# Editing a minibinder against a Crossiella DUF11 protein

The target is a DUF11 domain-containing protein from Crossiella, and the sequence used here may be a single domain of it. Its binding site combines a patch of strands with neighboring loops.

Target sequence: MRKLALTAIGLTVLAVTAPVANAAPALQWDIAMASNVTDIQAYNGEAFNFELTVTNLGTESGSVGAVHAPRVKGLKLTATGEGWDCVPEPSEPWSFFCMNQVNLQHGQSLPKITVTGVTDGSTSHTFIPVTADGHRRSEQNHTNNVVNIQVTSYDH

Starting binder, a helical minibinder of 65 residues: MAEYLKKFLKMFEKALETIKKLLEIAEKNPEKAPDKIEEASDLYEFYNKYLEEYIKELKKEIEKQ

Predicted complex (target, then binder):
Amino acid sequence: MRKLALTAIGLTVLAVTAPVANAAPALQWDIAMASNVTDIQAYNGEAFNFELTVTNLGTESGSVGAVHAPRVKGLKLTATGEGWDCVPEPSEPWSFFCMNQVNLQHGQSLPKITVTGVTDGSTSHTFIPVTADGHRRSEQNHTNNVVNIQVTSYDH
Amino acid sequence: MAEYLKKFLKMFEKALETIKKLLEIAEKNPEKAPDKIEEASDLYEFYNKYLEEYIKELKKEIEKQ
């Protein structure tokens, strides 16, 4: 009889120590990125644009790191933005690579990055994973720092 | 090529300036020093990662010439 009560008490202790009750971690560093569009339709050889916004969702202020995208077959990307230092010409492994050192407070966003792209027609559907990297090794959430852009291209 | 190199050097120069500022804060503020030194170390390792990628690109461009 008393051993069943100890079992019930044990379950109660586990419920009290559940992460929901006690372990919601403070996100010290959390760099998030969003795009104004994620599905783009474009004519081959004609420019298209999208805009990226980086926000510090973390509780600590600090410098932001980099925003970059890989080289993608049939696609040339260039990037610019106020306060961003960008290498807009393709380099291995990057289509573009931008850095920003502004100290960013909790909830603040950097000026947008404008990305201009041109497709060459070698593929009709292209996928661009764009990543924002914070420089702190203690960044805890990496699920919100990638934006996936889909481009469907047509002949005109 | 010269414009590409200038842009990359500017990015690394800004990183070094930020590291210097973090270390100056650490020197002046003993209570903050562990965090500022860690931040400087993190920033150095972050830029070193991209420096390695930059050097790989330069080698490829030299080999094309």
């Amino acid at each position: 009889m008393r051993k069943l009560a100890l079992t019930a008490i044990g379950l109660t202790v586990l419920a009290v120590t559940a992460p929901v009750a006690n372990a919601a971690p403070a996100l010290q560093w959390d760099i998030a990125m969003a795009s104004n569009v994620t599905d783009i339709q474009a004519y081959n050889g004609e420019a298209f644009n999208f805009e990226l916004t980086v926000t510090n969702l973390g509780t600590e202020s600090g410098s932001v790191g980099a925003v970059h995208a890989p080289r993608v077959k049939g696609l040339k990307l260039t990037a610019t933005g106020e306060g961003w230092d960008c290498v807009p010409e393709p380099s291995e492994p990057w289509s573009f690579f931008c850095m920003n050192q502004v100290n960013l407070q909790h909830g603040q966003s950097l000026p947008k990055i404008t990305v201009t792209g041109v497709t060459d027609g070698s593929t009709s559907h292209t996928f661009i994973p764009v990543t924002a990297d914070g420089h702190r090794r203690s960044e805890q959430n990496h699920t919100n720092n990638v934006v996936n852009i889909q481009v469907t291209s047509y002949d005109h | 090529m010269a414009e590409y190199l200038k842009k990359f050097l500017k990015m690394f120069e800004k990183a070094l300036e930020t590291i210097k500022k973090l270390l100056e804060i650490a020197e002046k503020n003993p209570e903050k020093a562990p965090d500022k030194i860690e931040e400087a170390s993190d920033l150095y390792e972050f830029y070193n990662k991209y420096l390695e990628e930059y050097i790989k690109e330069l080698k490829k461009e030299i080999e094309k010439q």

The target's strands present Gly65, Ala66, Phe97, Met99 and Asp133, while its loops supply Asp85, Val87, Pro88, His135, Arg136 and Arg137. The binder's first helix lies along the loop containing target Asp85, and its second crosses the strands and meets the arginines. All structures and binding outcomes described here are computed, and none is measured.

## Round 1: E57A

Adding E57A to the starting binder should make binding tighter. Binder Glu57, on helix 2, rests against target Glu92, whereas alanine makes no lasting contact. Removing one of two neighboring negative charges plausibly relieves repulsion. The binder also shifts, and its Lys7 gains a hydrogen bond to the backbone of target Cys86. This variant becomes the running best.

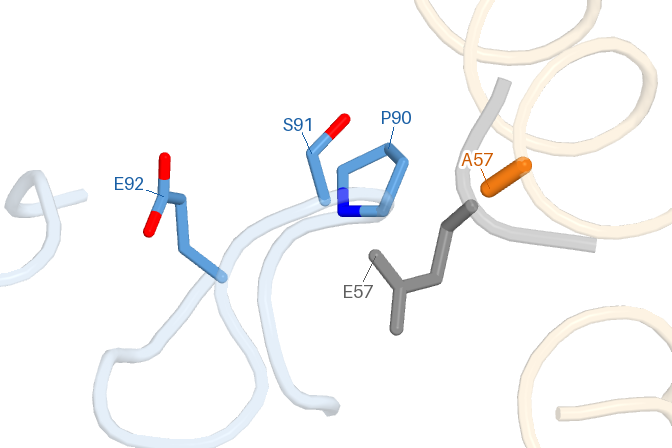
E57A near target Pro90, Ser91 and Glu92, with the old side chain gray, the new one orange and target residues blue. In every panel, a dashed line is a polar contact in that particular model; a bond that most other predictions lack is treated as absent in the text.

## Round 2: E38K

If E38K is tested, it should come out far behind the running best. Binder Glu38, on helix 2, forms a salt bridge with target Arg136. With lysine, the binder cannot be placed reliably, probably because an attractive charge pair becomes a repulsive one. Glu38 stays.

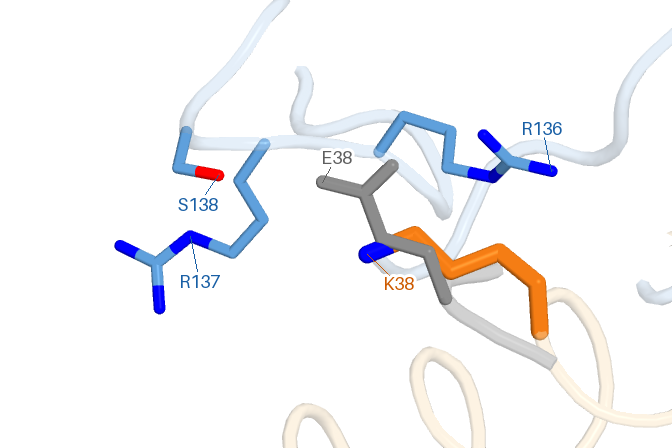
E38K with target Arg136, Arg137 and Ser138.

## Round 3: L43W

The predicted interaction of the L43W variant loses strength against the running best. Binder Leu43, on helix 2, only grazes the surface, while tryptophan presses against target Ser63, Gly65, Gln101 and His135. The binder moves, however, and its Lys7 and Lys14 lose contacts. The bulky ring seems to gain local packing at the expense of helix 1, and the edit is dropped.

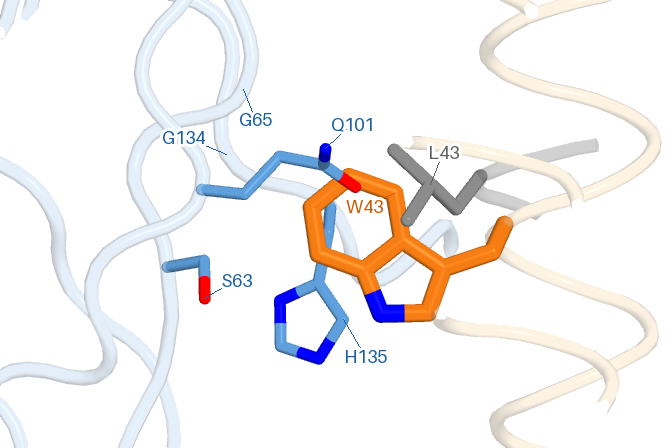
L43W among target Ser63, Gly65, Gln101 and His135.

## Round 4: D35E

With D35E, the binder is expected to hold the target more loosely. Binder Asp35, on helix 2, lightly brushes target Gln28, Trp29 and Arg136. Glutamate carries the same charge one methylene farther out and comes close to target Glu60, so repulsion is a likely cost. Asp35 stays.

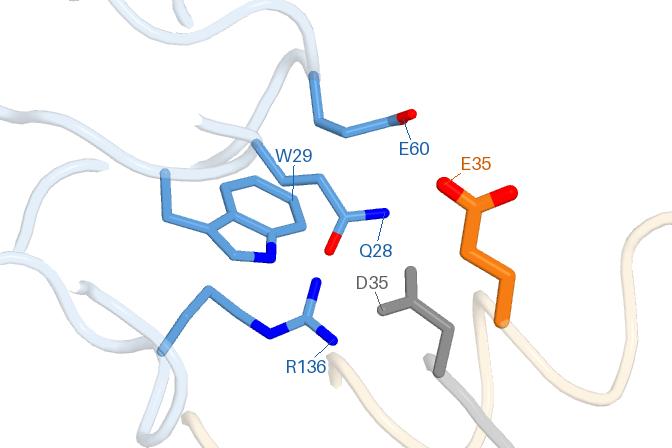
D35E with target Gln28, Trp29, Glu60 and Arg136.

## Round 5: Y4Q

Predicted binding after Y4Q is weaker. Binder Tyr4, on helix 1, lies against target Pro88, and glutamine finds no stable partner. Aromatic rings often pack well on proline, and a flexible amide probably cannot replace that flat surface. The edit is dropped.

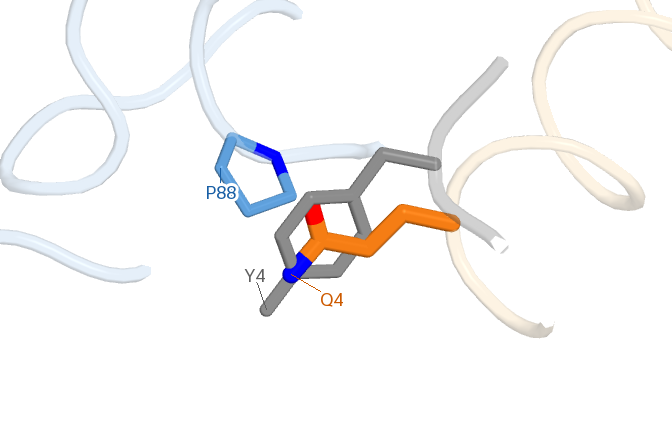
Y4Q beside target Pro88.

## Round 6: K14E

Introducing K14E should make binding much weaker. Binder Lys14, on helix 1, forms a salt bridge with target Asp85 and leans on Met99. The glutamate variant yields no trustworthy bound structure, as might follow from setting one carboxylate against another. Lys14 is retained.

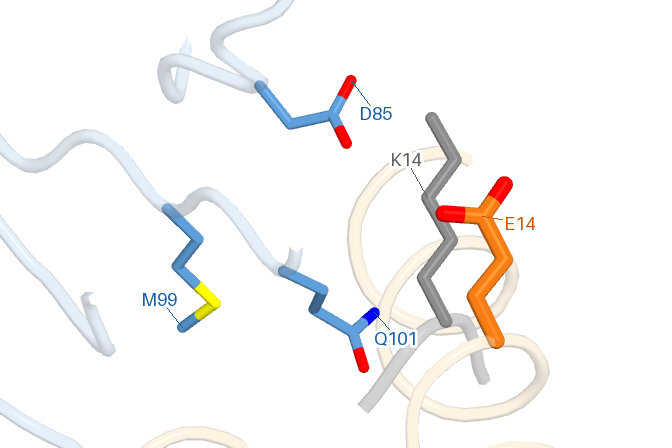
K14E with target Asp85, Met99 and Gln101.

## Round 7: E53D

If tested, E53D should finish behind the running best. Binder Glu53, on helix 2, touches target Pro90, but aspartate keeps no consistent contact. Since the charge is unchanged, the loss may reflect shorter reach or aspartate's lower helix propensity. Glu53 stays.

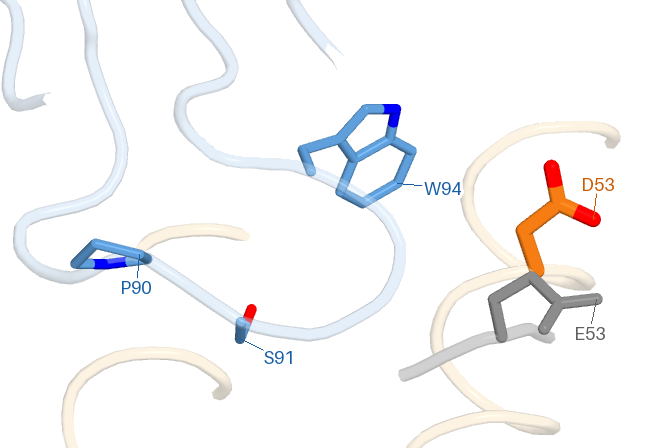
E53D near target Pro90, Ser91 and Trp94.

## Round 8: S41W

The modelled interaction of the S41W variant loses a great deal of strength. Binder Ser41, on helix 2, hydrogen-bonds to target Arg137. Tryptophan removes that hydroxyl and leaves the binder's placement uncertain, perhaps because its ring crowds the arginine. The edit is discarded.

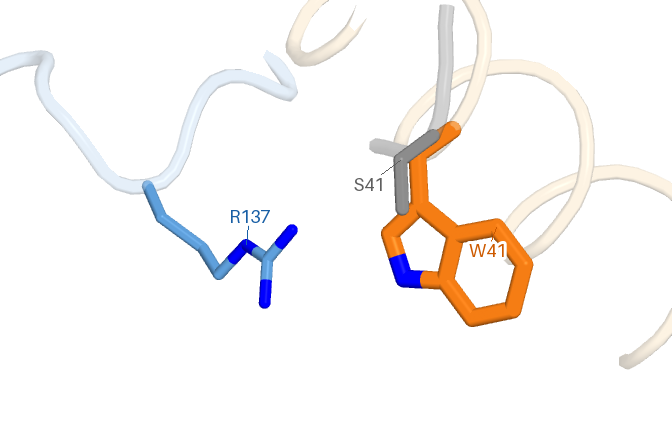
S41W beside target Arg137.

## Round 9: E38T

With E38T, the binder is predicted to bind more loosely. Threonine gives up the salt bridge between binder Glu38 and target Arg136 and scarcely reaches that residue. Removing the charge costs less than reversing it did, which supports an electrostatic role for this position. Glu38 again stays.

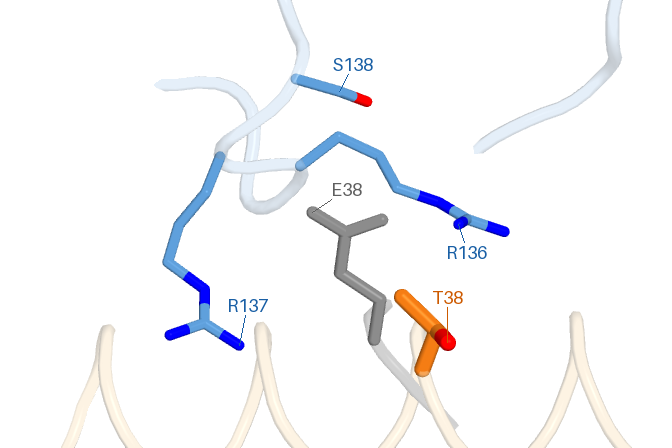
E38T with target Arg136, Arg137 and Ser138.

## Round 10: E39P

Computed binding after E39P is far weaker. Binder Glu39 lies against target Arg136, and the proline variant has no dependable bound arrangement. Proline lacks the backbone amide hydrogen that a helix relies on, so it probably distorts helix 2. The edit is dropped.

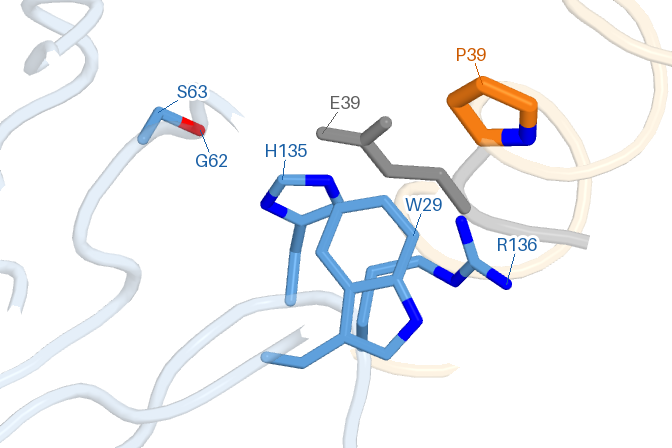
E39P near target Trp29, Ser63, His135 and Arg136.

## Round 11: L43M

Adding L43M should leave binding about the same. Methionine settles against target Gln101 and His135, where binder Leu43 makes only glancing contact with the surface. Meanwhile, binder Phe46 and Tyr47 lose contact with target Gly134 and Gly65, respectively. Gains and losses may cancel, and the running best keeps leucine.

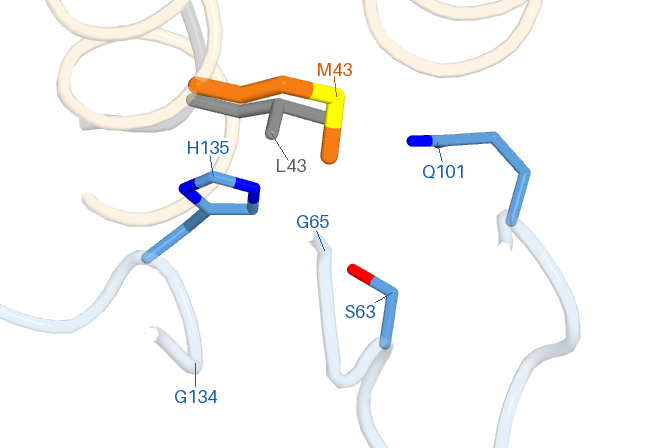
L43M among target Gly65, Gln101, Gly134 and His135.

## Round 12: Y4R

If Y4R is tested, it should trail the running best. Arginine touches target Ser91 in place of the Pro88 contact made by binder Tyr4. The binder shifts, and its Lys7 loses the hydrogen bond to target Cys86. As with glutamine, a flexible polar chain appears a poor substitute for the ring. Tyr4 stays.

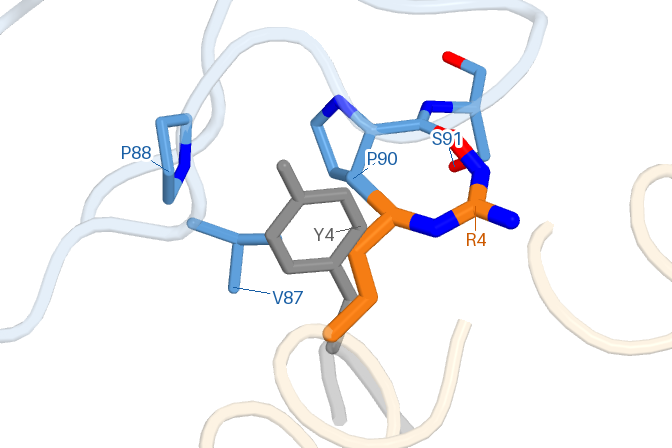
Y4R with target Val87, Pro88, Pro90 and Ser91.

## Round 13: F46H

The interaction made by the F46H variant is predicted to lose strength. Binder Phe46, on helix 2, covers target Gly65, Ala66, Phe97, Asp133 and Gly134. In a shifted pose, histidine instead hydrogen-bonds to the backbone of target Gly134 and touches His135. The polar bond apparently does not repay the lost packing on the strands, and the edit is dropped.

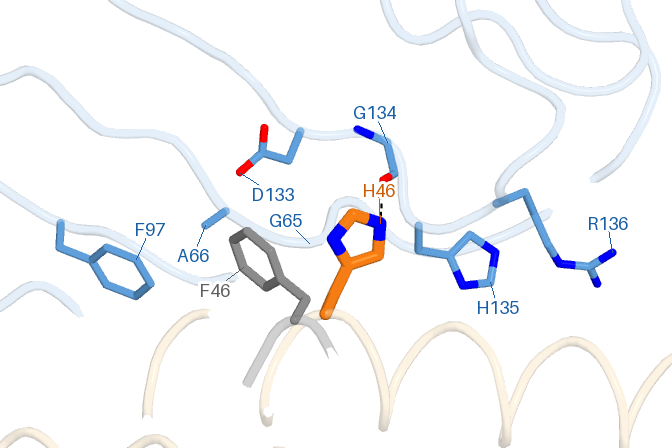
F46H among target Gly65, Ala66, Phe97, Gly134 and His135.

## Round 14: Y54Q

With Y54Q, the binder should hold the target more loosely. Binder Tyr54, on helix 2, hydrogen-bonds to the backbone of target Pro88 and rests on Pro90. Glutamine bonds to the backbone of target Glu92 instead but does not replace the packing, which may explain the loss. Tyr54 is retained.

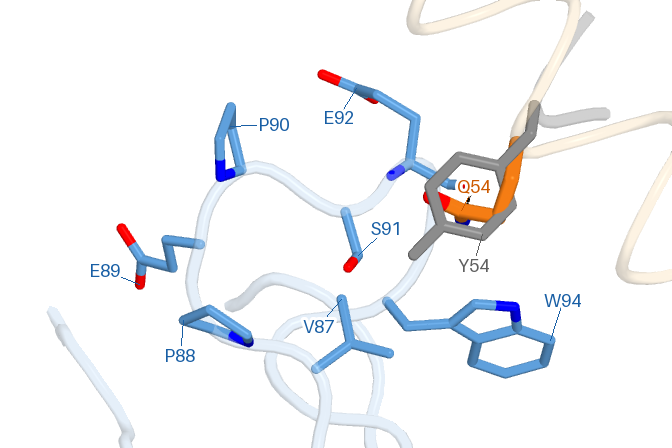
Y54Q near target Pro88, Pro90, Glu92 and Trp94.

## Round 15: Y4L

Predicted binding after Y4L is much weaker. With leucine replacing the ring that meets target Pro88, no convincing complex emerges. Hydrophobicity alone thus seems insufficient, although the contacts do not explain why leucine fares worse than glutamine or arginine. Binder Tyr4 stays.

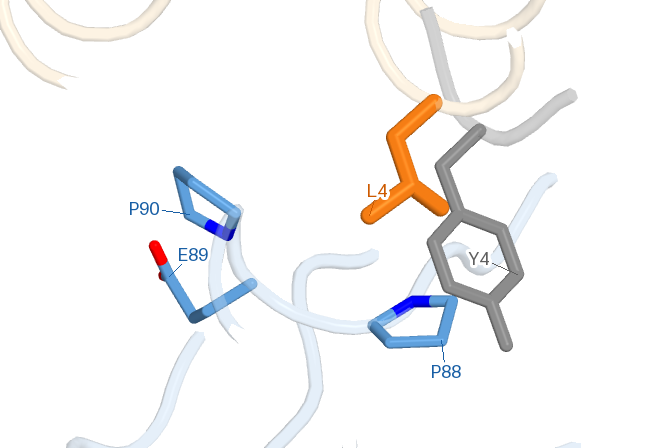
Y4L beside target Pro88, Glu89 and Pro90.

## Round 16: F46L

Adding F46L should make binding tighter. Of the broad target patch beneath binder Phe46, leucine touches only Asp133. The binder resettles, however: its Tyr4, Lys7 and Phe8 gain contacts with target Ser91, Pro88 and Trp94, respectively, while its Lys7 and Lys14 give up others. A smaller side chain that, unlike histidine, remains nonpolar may allow a better overall fit. F46L joins E57A in the running best.

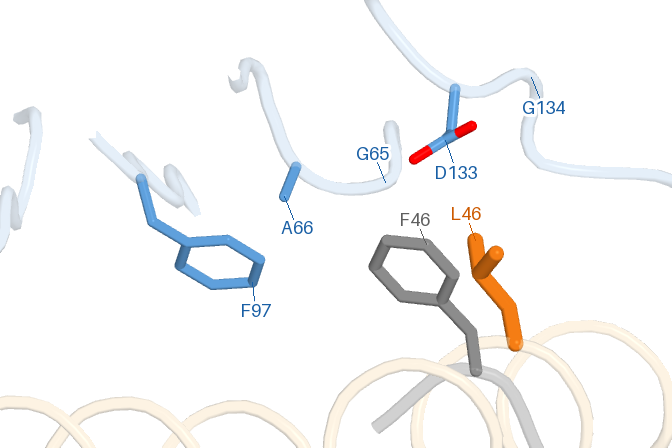
F46L among target Gly65, Ala66, Phe97, Asp133 and Gly134.

## Round 17: M11V

If tested, M11V should fall far behind the running best. Binder Met11, on helix 1, spans target Asp85, Phe97 and Met99. Valine keeps the Asp85 and Met99 contacts but misses Phe97. Losing that aromatic partner probably matters, and valine's branched side chain is also less favorable in a helix. Met11 stays.

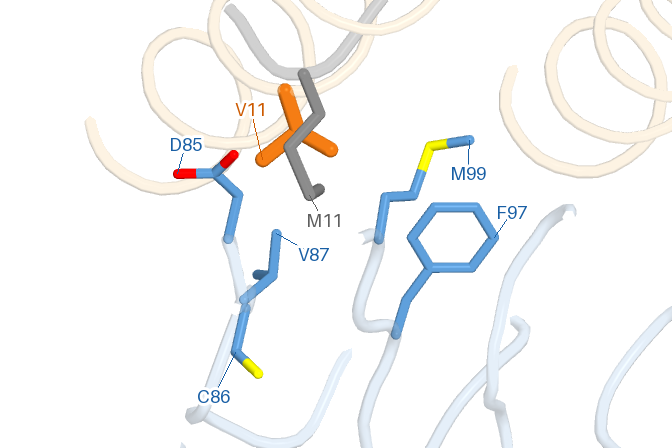
M11V with target Asp85, Phe97 and Met99.

## Round 18: E39N

The predicted interaction of the E39N variant gains strength over the running best. In the pose adopted after F46L, binder Glu39 forms a salt bridge with target Arg136 and a hydrogen bond to the backbone of Ser63. Asparagine keeps only the packing against Arg136, so these contacts do not explain the gain. One possibility is less crowding of negative charge among binder Asp35, Glu38 and Asp42. The edit is kept.

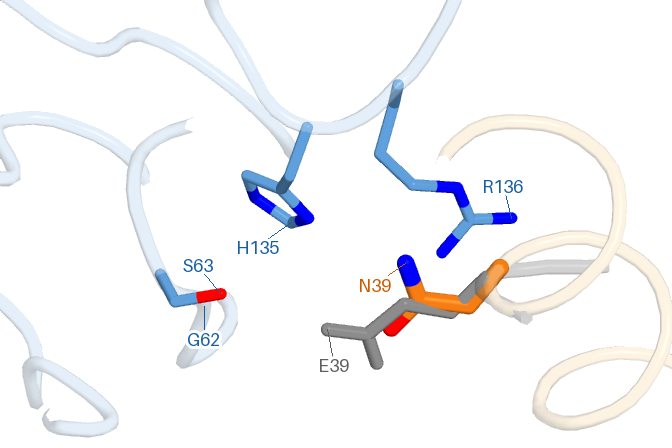
E39N near target Gly62, Ser63, His135 and Arg136.

## The combined design: E39N/F46L/E57A

The best design overall is E39N/F46L/E57A. It is predicted to bind far better than the starting binder, and its interface is modelled with confidence.

Final sequence: MAEYLKKFLKMFEKALETIKKLLEIAEKNPEKAPDKIENASDLYELYNKYLEEYIKALKKEIEKQ

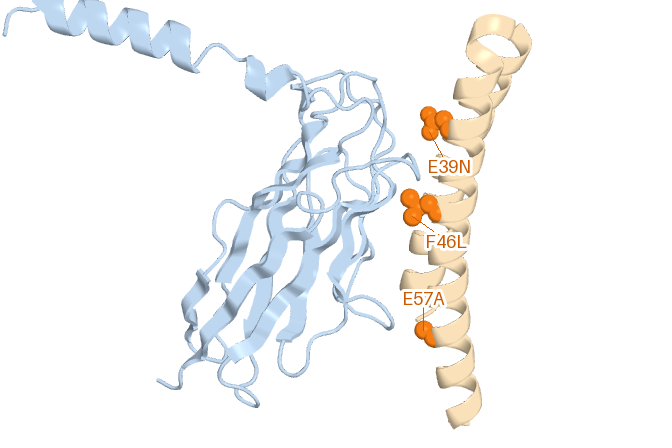
The whole final complex, with the target pale blue, the binder pale orange and the E39N/F46L/E57A side chains as orange spheres.

## What this target wants from a binder

The predictions favor complementary charges on either side of a largely nonpolar center. On helix 2, binder Asp35, Glu38, Asp42 and Glu45 form salt bridges to the target's Arg136 and Arg137 pair, supported by a hydrogen bond from the small Ser41. On helix 1, binder Lys7 and Lys14 pair with target Asp85.

Between these groups, binder Phe8, Met11, Tyr47, Tyr50 and Tyr54 cover the patch formed by target Trp94, Phe97 and Met99. The edits support a long, flexible methionine at binder position 11, tyrosine at 4 and 54, and the reach of glutamate at 53. The roles of unedited residues such as Tyr50 rest on modelled contacts alone. The predictions also prefer leucine at 46, asparagine at 39 and alanine at 57, and accept leucine or methionine at 43.

They disfavor reversed charges at binder positions 14 and 38, glutamates that approach target Glu60 or Glu92, tryptophan at 41 or 43, histidine at 46 and proline at 39. Extra contacts are not a reliable guide by themselves: each retained edit reduces its own side chain's contacts when introduced, yet improves predicted binding.